Changes to a nanobody designed against the bacterial sulfurtransferase-like selenium metabolism protein YedF

Target sequence: MPMPDSETVLLIPRYGMGNAEPDLQLKVMSTYLKLLDENNLLPAIICFYTEGVKLTVEGSPVLDVLQSLEAKGVRIIVCVNCLTYYDLSDKFRVGIECGLTDIIEAQWHASKVLSL

Starting nanobody, numbered sequentially like the target: QVQLQESGGGLVQAGGSLRLSCAASGNIRESDRMGWYRQAPGKEREFVASILFFDYTKYADSVKGRFTISRDNAKNTVYLQMNSLKPEDTAVYYCAVERLVLFGPPPYETYWGQGTQVTVSS

Predicted structure:
Amino acid sequence: MPMPDSETVLLIPRYGMGNAEPDLQLKVMSTYLKLLDENNLLPAIICFYTEGVKLTVEGSPVLDVLQSLEAKGVRIIVCVNCLTYYDLSDKFRVGIECGLTDIIEAQWHASKVLSL
Amino acid sequence: QVQLQESGGGLVQAGGSLRLSCAASGNIRESDRMGWYRQAPGKEREFVASILFFDYTKYADSVKGRFTISRDNAKNTVYLQMNSLKPEDTAVYYCAVERLVLFGPPPYETYWGQGTQVTVSS
Repeated sequence: MPMPDSETVLLIPRYGMGNAEPDLQLKVMSTYLKLLDENNLLPAIICFYTEGVKLTVEGSPVLDVLQSLEAKGVRIIVCVNCLTYYDLSDKFRVGIECGLTDIIEAQWHASKVLSL
Repeated sequence: QVQLQESGGGLVQAGGSLRLSCAASGNIRESDRMGWYRQAPGKEREFVASILFFDYTKYADSVKGRFTISRDNAKNTVYLQMNSLKPEDTAVYYCAVERLVLFGPPPYETYWGQGTQVTVSS
């Protein structure tokens, strides 16, 4: 019997991972992404929306690791309405600007969706 | 498939204005980015402007403040209003539609028009 579709989609809706103090949330997010990169645990798509889009702009501590993941073939998509809300469109540095419809299609067609 | 037809190119004096149009046929999706590129003789094709949806725009630094991109979704048409034209704006202008590919490479499927010549005289 063939294995299930192994395509994994990550959703990152926050400037951090989990629910805790902001500096801990950001530290854990940074470590999580670094470990994915170092161990080649590559999701098919990472979706950034709402506050999570702040991780894709100038000044973010995770730009280098996101760029490394993207160079390895991870599709990074970032909600444009959210970038516009925060006035961050001109500071966008990594990924592909997209609409919410693209994030929905990623969710609906993934074999596994992880919301961080 | 998407097919693109540019119009509105021509010869214009420096300081003048020109409006390019690009009509798209076929299925255009919400996530498709429409835009303009240009290529001068002996140079590589370069980005000019893009629009996603109806109001998410980006411009090359060399054209900011002079060019305006807009989109008529009812007509599947994208426009480039070019004001304060300079001789360095002389190029073949190409309309493009870039469709995001969620799974697998490459990240975009790109559909190109045939190009329209813009010549800016001194």

Every structure and binding effect described here was predicted by computation, not measured.

1. F54D+Y108R. The nanobody's Phe54 (CDR2) had no stable contact, and Tyr108 (CDR3) lay against target Ile96. Computed binding went up, and this mutant became the reference. Asp54 also stayed clear of the target, while Arg108 kept the Ile96 contact. Extra positive charge near an acidic surface may have helped, but the contacts showed no clear cause.

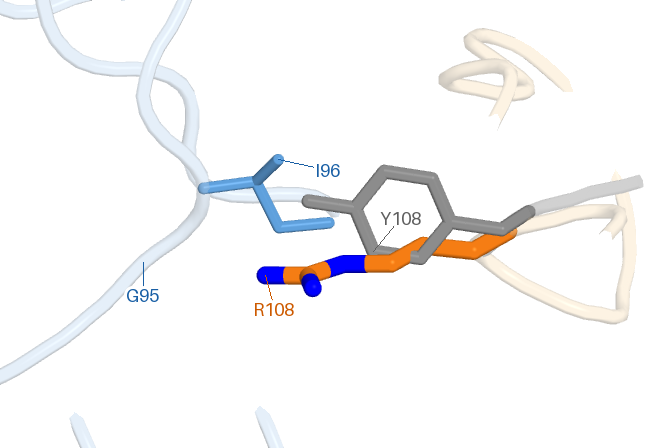
Y108R beside target Gly95 and Ile96, with the old side chain gray, the new one orange and target residues blue. In every panel, a dashed line is a polar contact in that particular model; the text follows the consensus of the predictions, so the two can differ.

2. K58R+L100P. Lys58 (CDR2) formed a salt bridge with target Glu97, and Leu100 (CDR3) rested on target Ile77, Ile96 and Asp102. Predicted affinity was lower. Arg58 kept the bridge and added a hydrogen bond to the backbone of target Ser89, but Pro100 reached only target Cys98. Nanobody Leu102 gained target Asp102 while losing Ile45 and its backbone bond to Arg75, suggesting that the rigid proline distorted the loop.

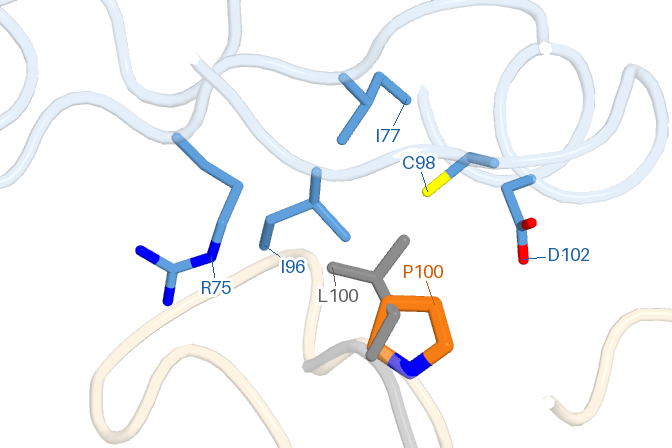
L100P with target Ile77, Ile96, Cys98 and Asp102.

3. F103I+P107D. In CDR3, Phe103 covered target Ala44, Ile45, Ala106 and His109, and Pro107 leaned on target Arg75. The modelled interface deteriorated sharply, leaving no reliable pose. Isoleucine lacks the ring's broad face, and removing proline may have loosened the loop; either could have been responsible.

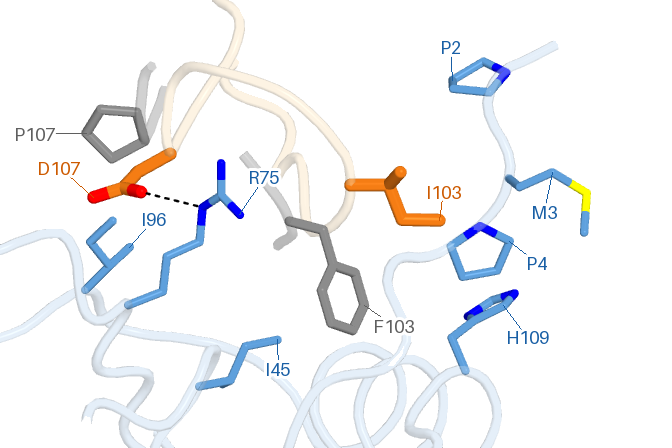
F103I+P107D near target Ile45, Arg75 and His109.

4. L52R+F53S. In CDR2, Leu52 touched target Val80 and Glu97, and Phe53 touched Val80 and Gly99. Computed binding was essentially unchanged, and the reference stayed. Arg52 kept both contacts, bridged to Glu97 and hydrogen-bonded to target Thr84 and Ser89. The nanobody's Glu30 and Ser31 also gained hydrogen bonds, to target Asn81 and Asp102. However, Ser53 made no lasting contact and nanobody Tyr56 lost Val80 and Glu97, so gains and losses apparently cancelled.

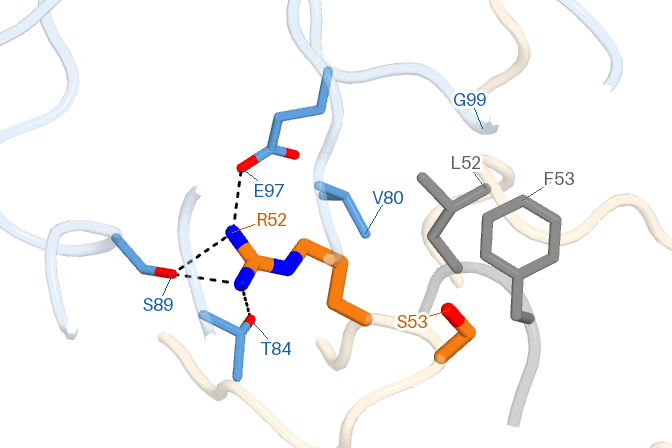
L52R+F53S with target Val80, Thr84, Ser89 and Glu97.

5. Y56V+L100R. Tyr56 (CDR2) lay across target Val80, Ser89 and Glu97, hydrogen-bonding to the last, while Leu100 sat on target Ile77, Ile96 and Asp102. The pair was predicted to weaken binding greatly, and the complex could not be modelled with confidence. Valine has neither tyrosine's reach nor its hydroxyl, and arginine probably suited the two isoleucines poorly.

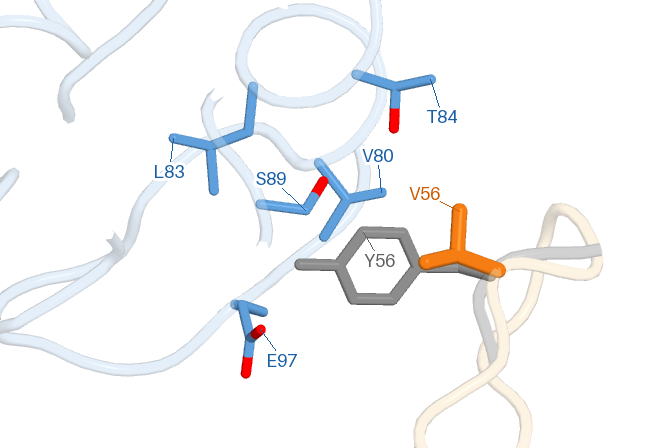
Y56V, overlaid on the reference pose, near target Val80, Ser89 and Glu97.

6. S31D+L102A. Ser31 (CDR1) grazed target Asp102. The nanobody's Leu102 (CDR3) nestled against target Ile45, Ile77 and Glu105, with its backbone bonded to Arg75. This was a far poorer predicted binder, with no dependable pose. Alanine would leave the hydrophobic site underfilled, and Asp31 could be repelled by the target's aspartate.

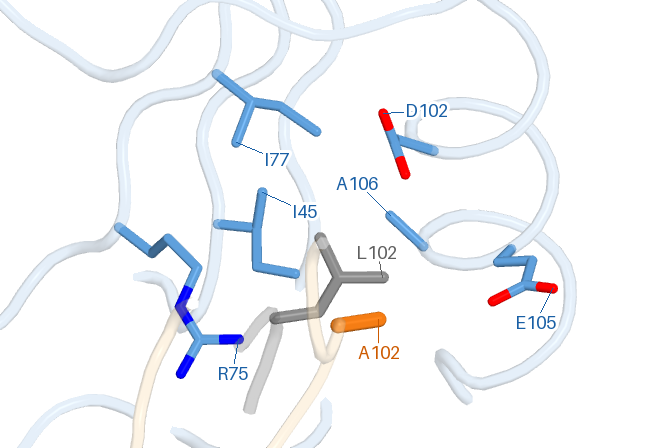
L102A with target Ile45, Ile77 and Glu105.

7. Y56E+L102Y. Tyr56 donated a hydrogen bond to target Glu97, and Leu102 occupied the site at target Ile45 and Ile77. Computed binding fell steeply, and no convincing pose emerged. Glu56 would face a like charge, while tyrosine may have been too bulky for the leucine's place.

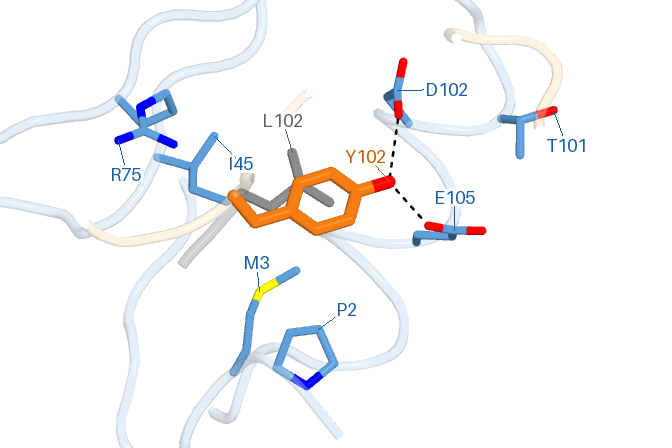
L102Y with target Ile45, Arg75 and Glu105.

8. L100V+G104L. Leu100 spanned target Ile77, Ile96 and Asp102, and the backbone of Gly104 (CDR3) bonded to target Arg75. Predicted affinity dropped. Leu104 preserved that bond, but Val100 retained only Ile96. The shorter side chain was a plausible cause, although losing glycine's flexibility could have contributed.

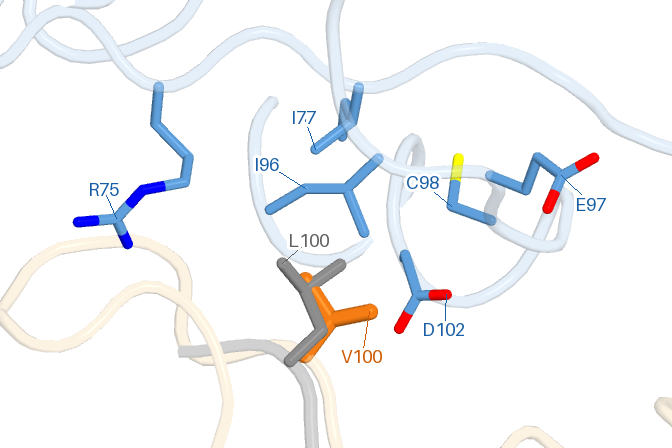
L100V with target Ile77, Ile96 and Asp102.

9. Y56R+R108K. Tyr56 contacted target Val80, Ser89 and Glu97, and Arg108 lay on target Ile96. The modelled interface deteriorated. Arg56 kept Ser89 and formed a salt bridge with Glu97 but lost Val80, and Lys108 only brushed Ile96. Nanobody Lys58 lost its own bridge to Glu97, and Phe53 left target Gly99. New CDR1 contacts, including a bridge from Arg29 to target Glu105, evidently did not compensate.

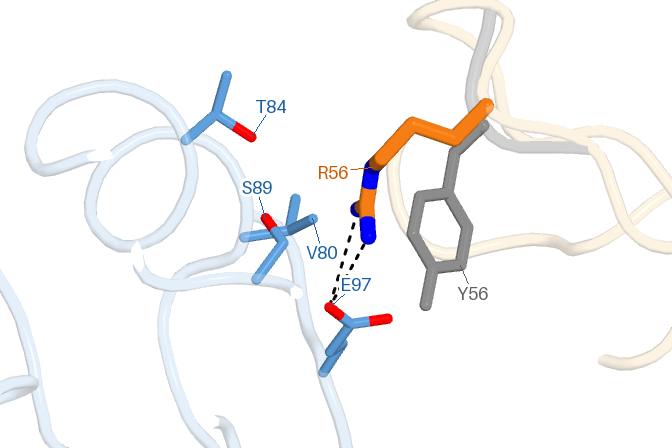
Y56R near target Val80, Ser89 and Glu97, with the reference overlaid on the new pose.

10. R33K+Y56W. Arg33 (CDR1) held target Glu97 through a salt bridge, and Tyr56 through a hydrogen bond. Computed binding went down. Lys33 maintained the bridge. Trp56 covered the same residues as tyrosine but hydrogen-bonded to target Thr84 and Ser89 instead of Glu97. Both changes may have loosened the hold on that glutamate.

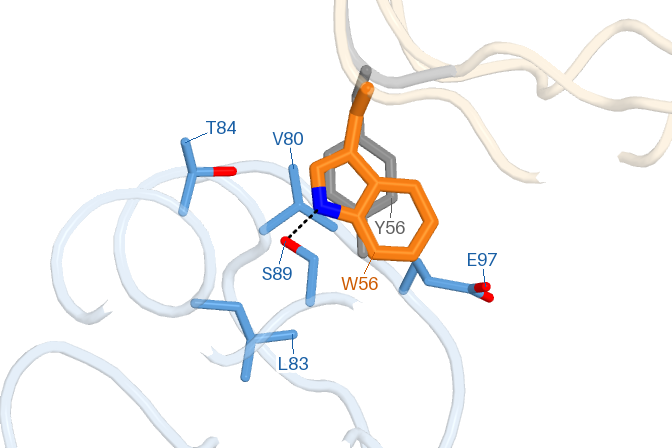
Y56W with target Val80, Thr84, Ser89 and Glu97.

11. L102S+F103L. These CDR3 neighbours shared target Ile45, with Leu102 extending to Ile77 and Glu105, and Phe103 to Ala44, Ala106 and His109. Predicted affinity was much lower, and the nanobody's placement became uncertain. Shrinking both side chains and making one polar probably removed too much hydrophobic contact.

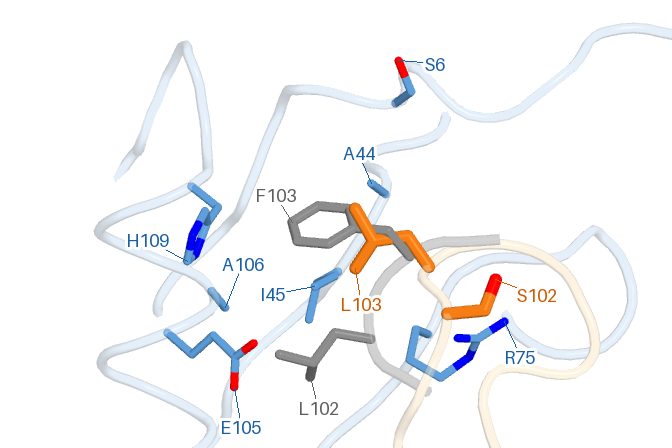
L102S+F103L, overlaid on the reference pose, near target Ile45, Glu105 and His109.

12. R33T+L102D. Arg33 paired with target Glu97, and Leu102 sat against target Ile45, Ile77 and Glu105. The result was a much poorer predicted binder without a trustworthy pose. Threonine cannot form a salt bridge, and aspartate would put negative charge between hydrophobic residues and a glutamate.

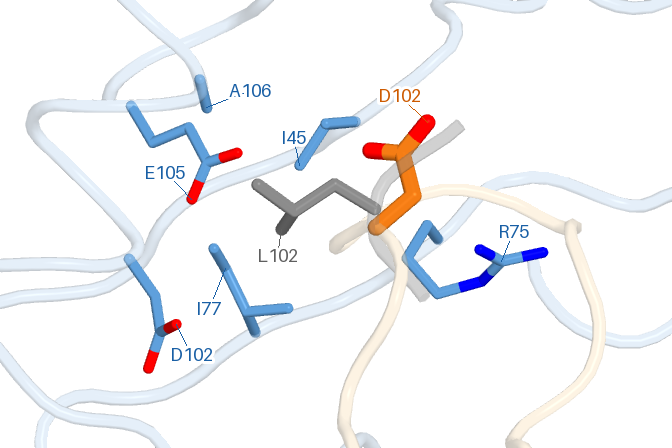
L102D, overlaid on the reference pose, near target Ile45, Ile77 and Glu105.

13. K58R+V101I. Lys58 bridged to target Glu97, and Val101 (CDR3) bonded to target Arg75 through its backbone. The modelled interface improved, making this mutant the reference. Ile101 kept the backbone bond. Arg58 retained the bridge, lay against Glu97 and hydrogen-bonded to the backbone of target Ser89, as its broad guanidinium group allows. That may explain the gain, and pointed to proline as the problem in mutant 2, though K58R was never tested alone.

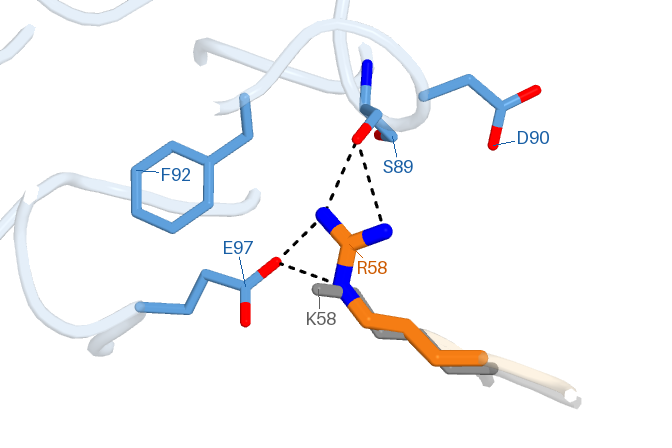
K58R with target Ser89, Asp90, Phe92 and Glu97.

14. S31A+L102S. Ser31 skimmed target Asp102, while nanobody Leu102 lay on target Ile45, Ile77 and Glu105. Computed binding went down sharply, and no pose was reliable. With so little contact at stake at position 31, losing the hydrophobic leucine seemed the likelier cause.

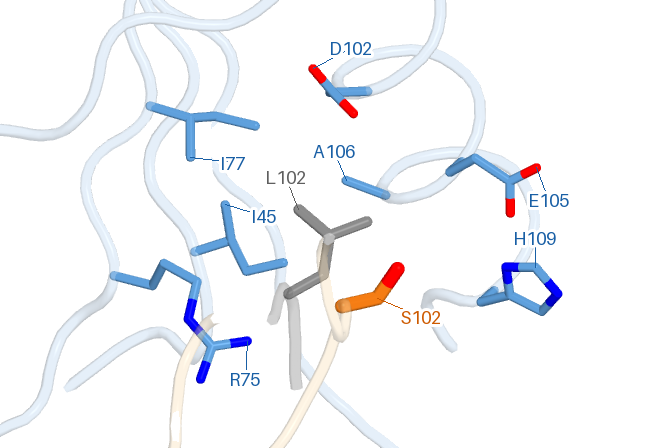
L102S with target Ile45, Ile77 and Glu105.

15. F53L+D55N. In CDR2, Phe53 rested on target Val80 and Gly99, and Asp55 had no persistent contact. Predicted affinity was higher, and the mutant was adopted as the reference. Leu53 only grazed target Val80 and Asn81, Asn55 remained free, and nanobody Phe103 lost target Ala106. These contacts did not explain the gain; removing a negative charge near an acidic surface was one possibility.

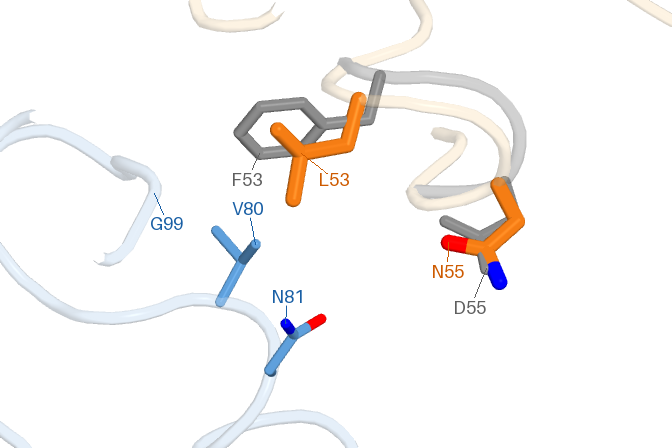
F53L+D55N near target Val80, Asn81 and Gly99.

16. S31Y+Y56M. Ser31 now hydrogen-bonded to target Asp102, and Tyr56 still engaged target Val80, Ser89 and Glu97. The modelled interface deteriorated severely, with no well-defined pose. Methionine could not reproduce tyrosine's hydrogen bond, and Tyr31 may have crowded a spot that suited serine.

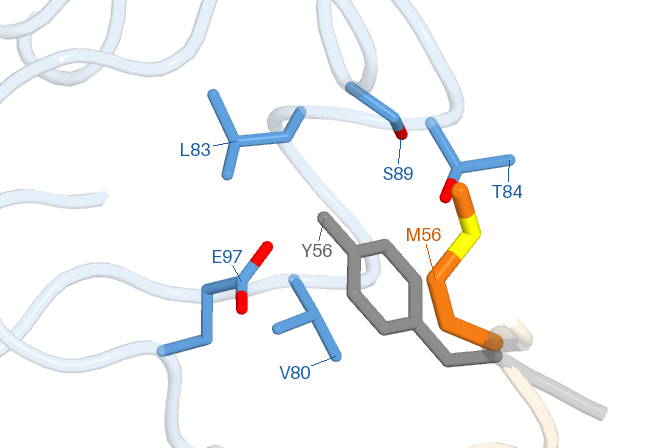
Y56M, overlaid on the reference pose, near target Val80, Ser89 and Glu97.

17. R58M+I101W. Arg58 linked target Glu97 and the Ser89 backbone, and the backbone of Ile101 bonded to target Arg75. These changes were predicted to weaken binding substantially. Trp101 kept its bond, but Met58 made only a glancing contact with Glu97. Losing arginine's polar interactions was the apparent cost, though tryptophan's bulk may have added to it.

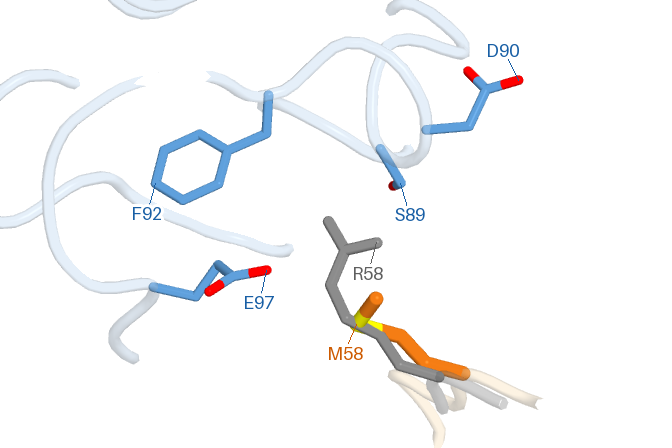
R58M with target Ser89 and Glu97.

18. S31K+R58Y. Ser31 hydrogen-bonded to target Asp102, and Arg58 held target Glu97 and Ser89. Predicted affinity was far lower. Lys31 formed salt bridges with target Asp102 and Glu105, but Tyr58 had no stable contact. The new bridges apparently could not make up for an uncharged residue at 58.

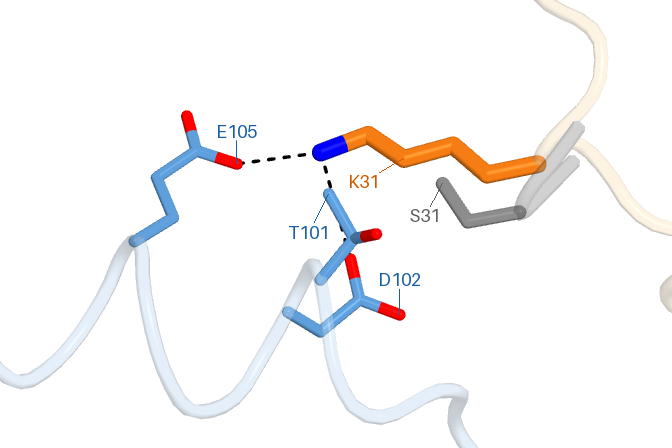
S31K with target Thr101, Asp102 and Glu105.

19. Y56T+F103L. Tyr56 lay over target Val80, Ser89 and Glu97, and Phe103 over target Ala44, Ile45 and His109. Computed binding fell a long way. Thr56 scarcely reached target Thr84 and Ser89, and Leu103 kept only Ile45. Nanobody Leu52, Arg58 and Arg108 lost contacts with target Cys98, Ser89 and Ile96, respectively, suggesting that removing both rings loosened the whole interface.

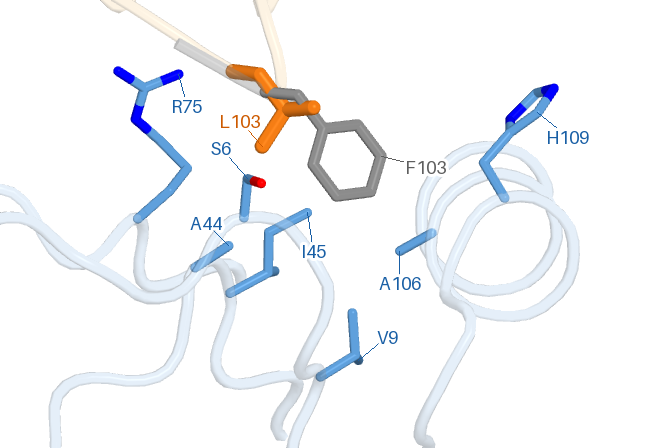
F103L with target Ala44, Ile45 and His109.

Mutant 15 was the best design overall, carrying F53L+F54D+D55N+K58R+V101I+Y108R. It was a far better predicted binder than the start, with moderate confidence in its modelled interface.

Final sequence: QVQLQESGGGLVQAGGSLRLSCAASGNIRESDRMGWYRQAPGKEREFVASILLDNYTRYADSVKGRFTISRDNAKNTVYLQMNSLKPEDTAVYYCAVERLILFGPPPRETYWGQGTQVTVSS

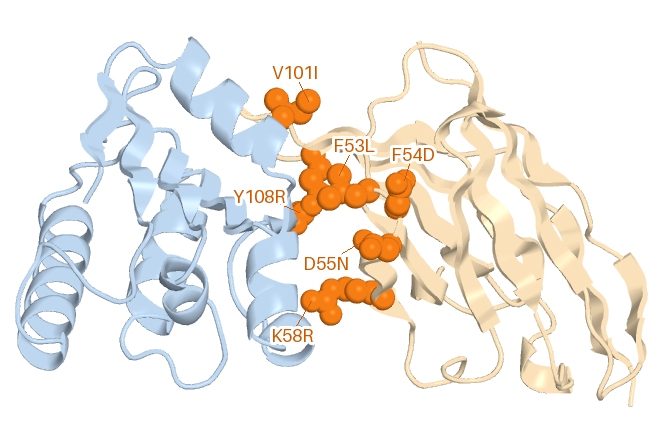
The final complex, with the target pale blue, the nanobody pale orange and the changed side chains as orange spheres.

The predictions favored two main contact regions, although paired changes left individual contributions uncertain. Around target Glu97, they favored arginines at nanobody positions 33 and 58 for salt bridges, and Tyr56 for a ring against target Val80 and Ser89 plus a hydrogen bond. Over target Ile45, Ile77, Ile96 and His109, they favored the hydrophobic CDR3 residues Leu100, Leu102 and Phe103, with the backbone at 101, 102 and 104 bonded to target Arg75.

Nanobody positions 52 to 55 were more tolerant, and arginine suited 108. The predictions argued against smaller, polar or bulkier replacements for Leu102, shortening Leu100 or replacing it with proline, losing the ring at 103, exchanging Tyr56, and removing the positive charge at 58. New salt bridges from CDR1 did not rescue mutants that gave up these core contacts.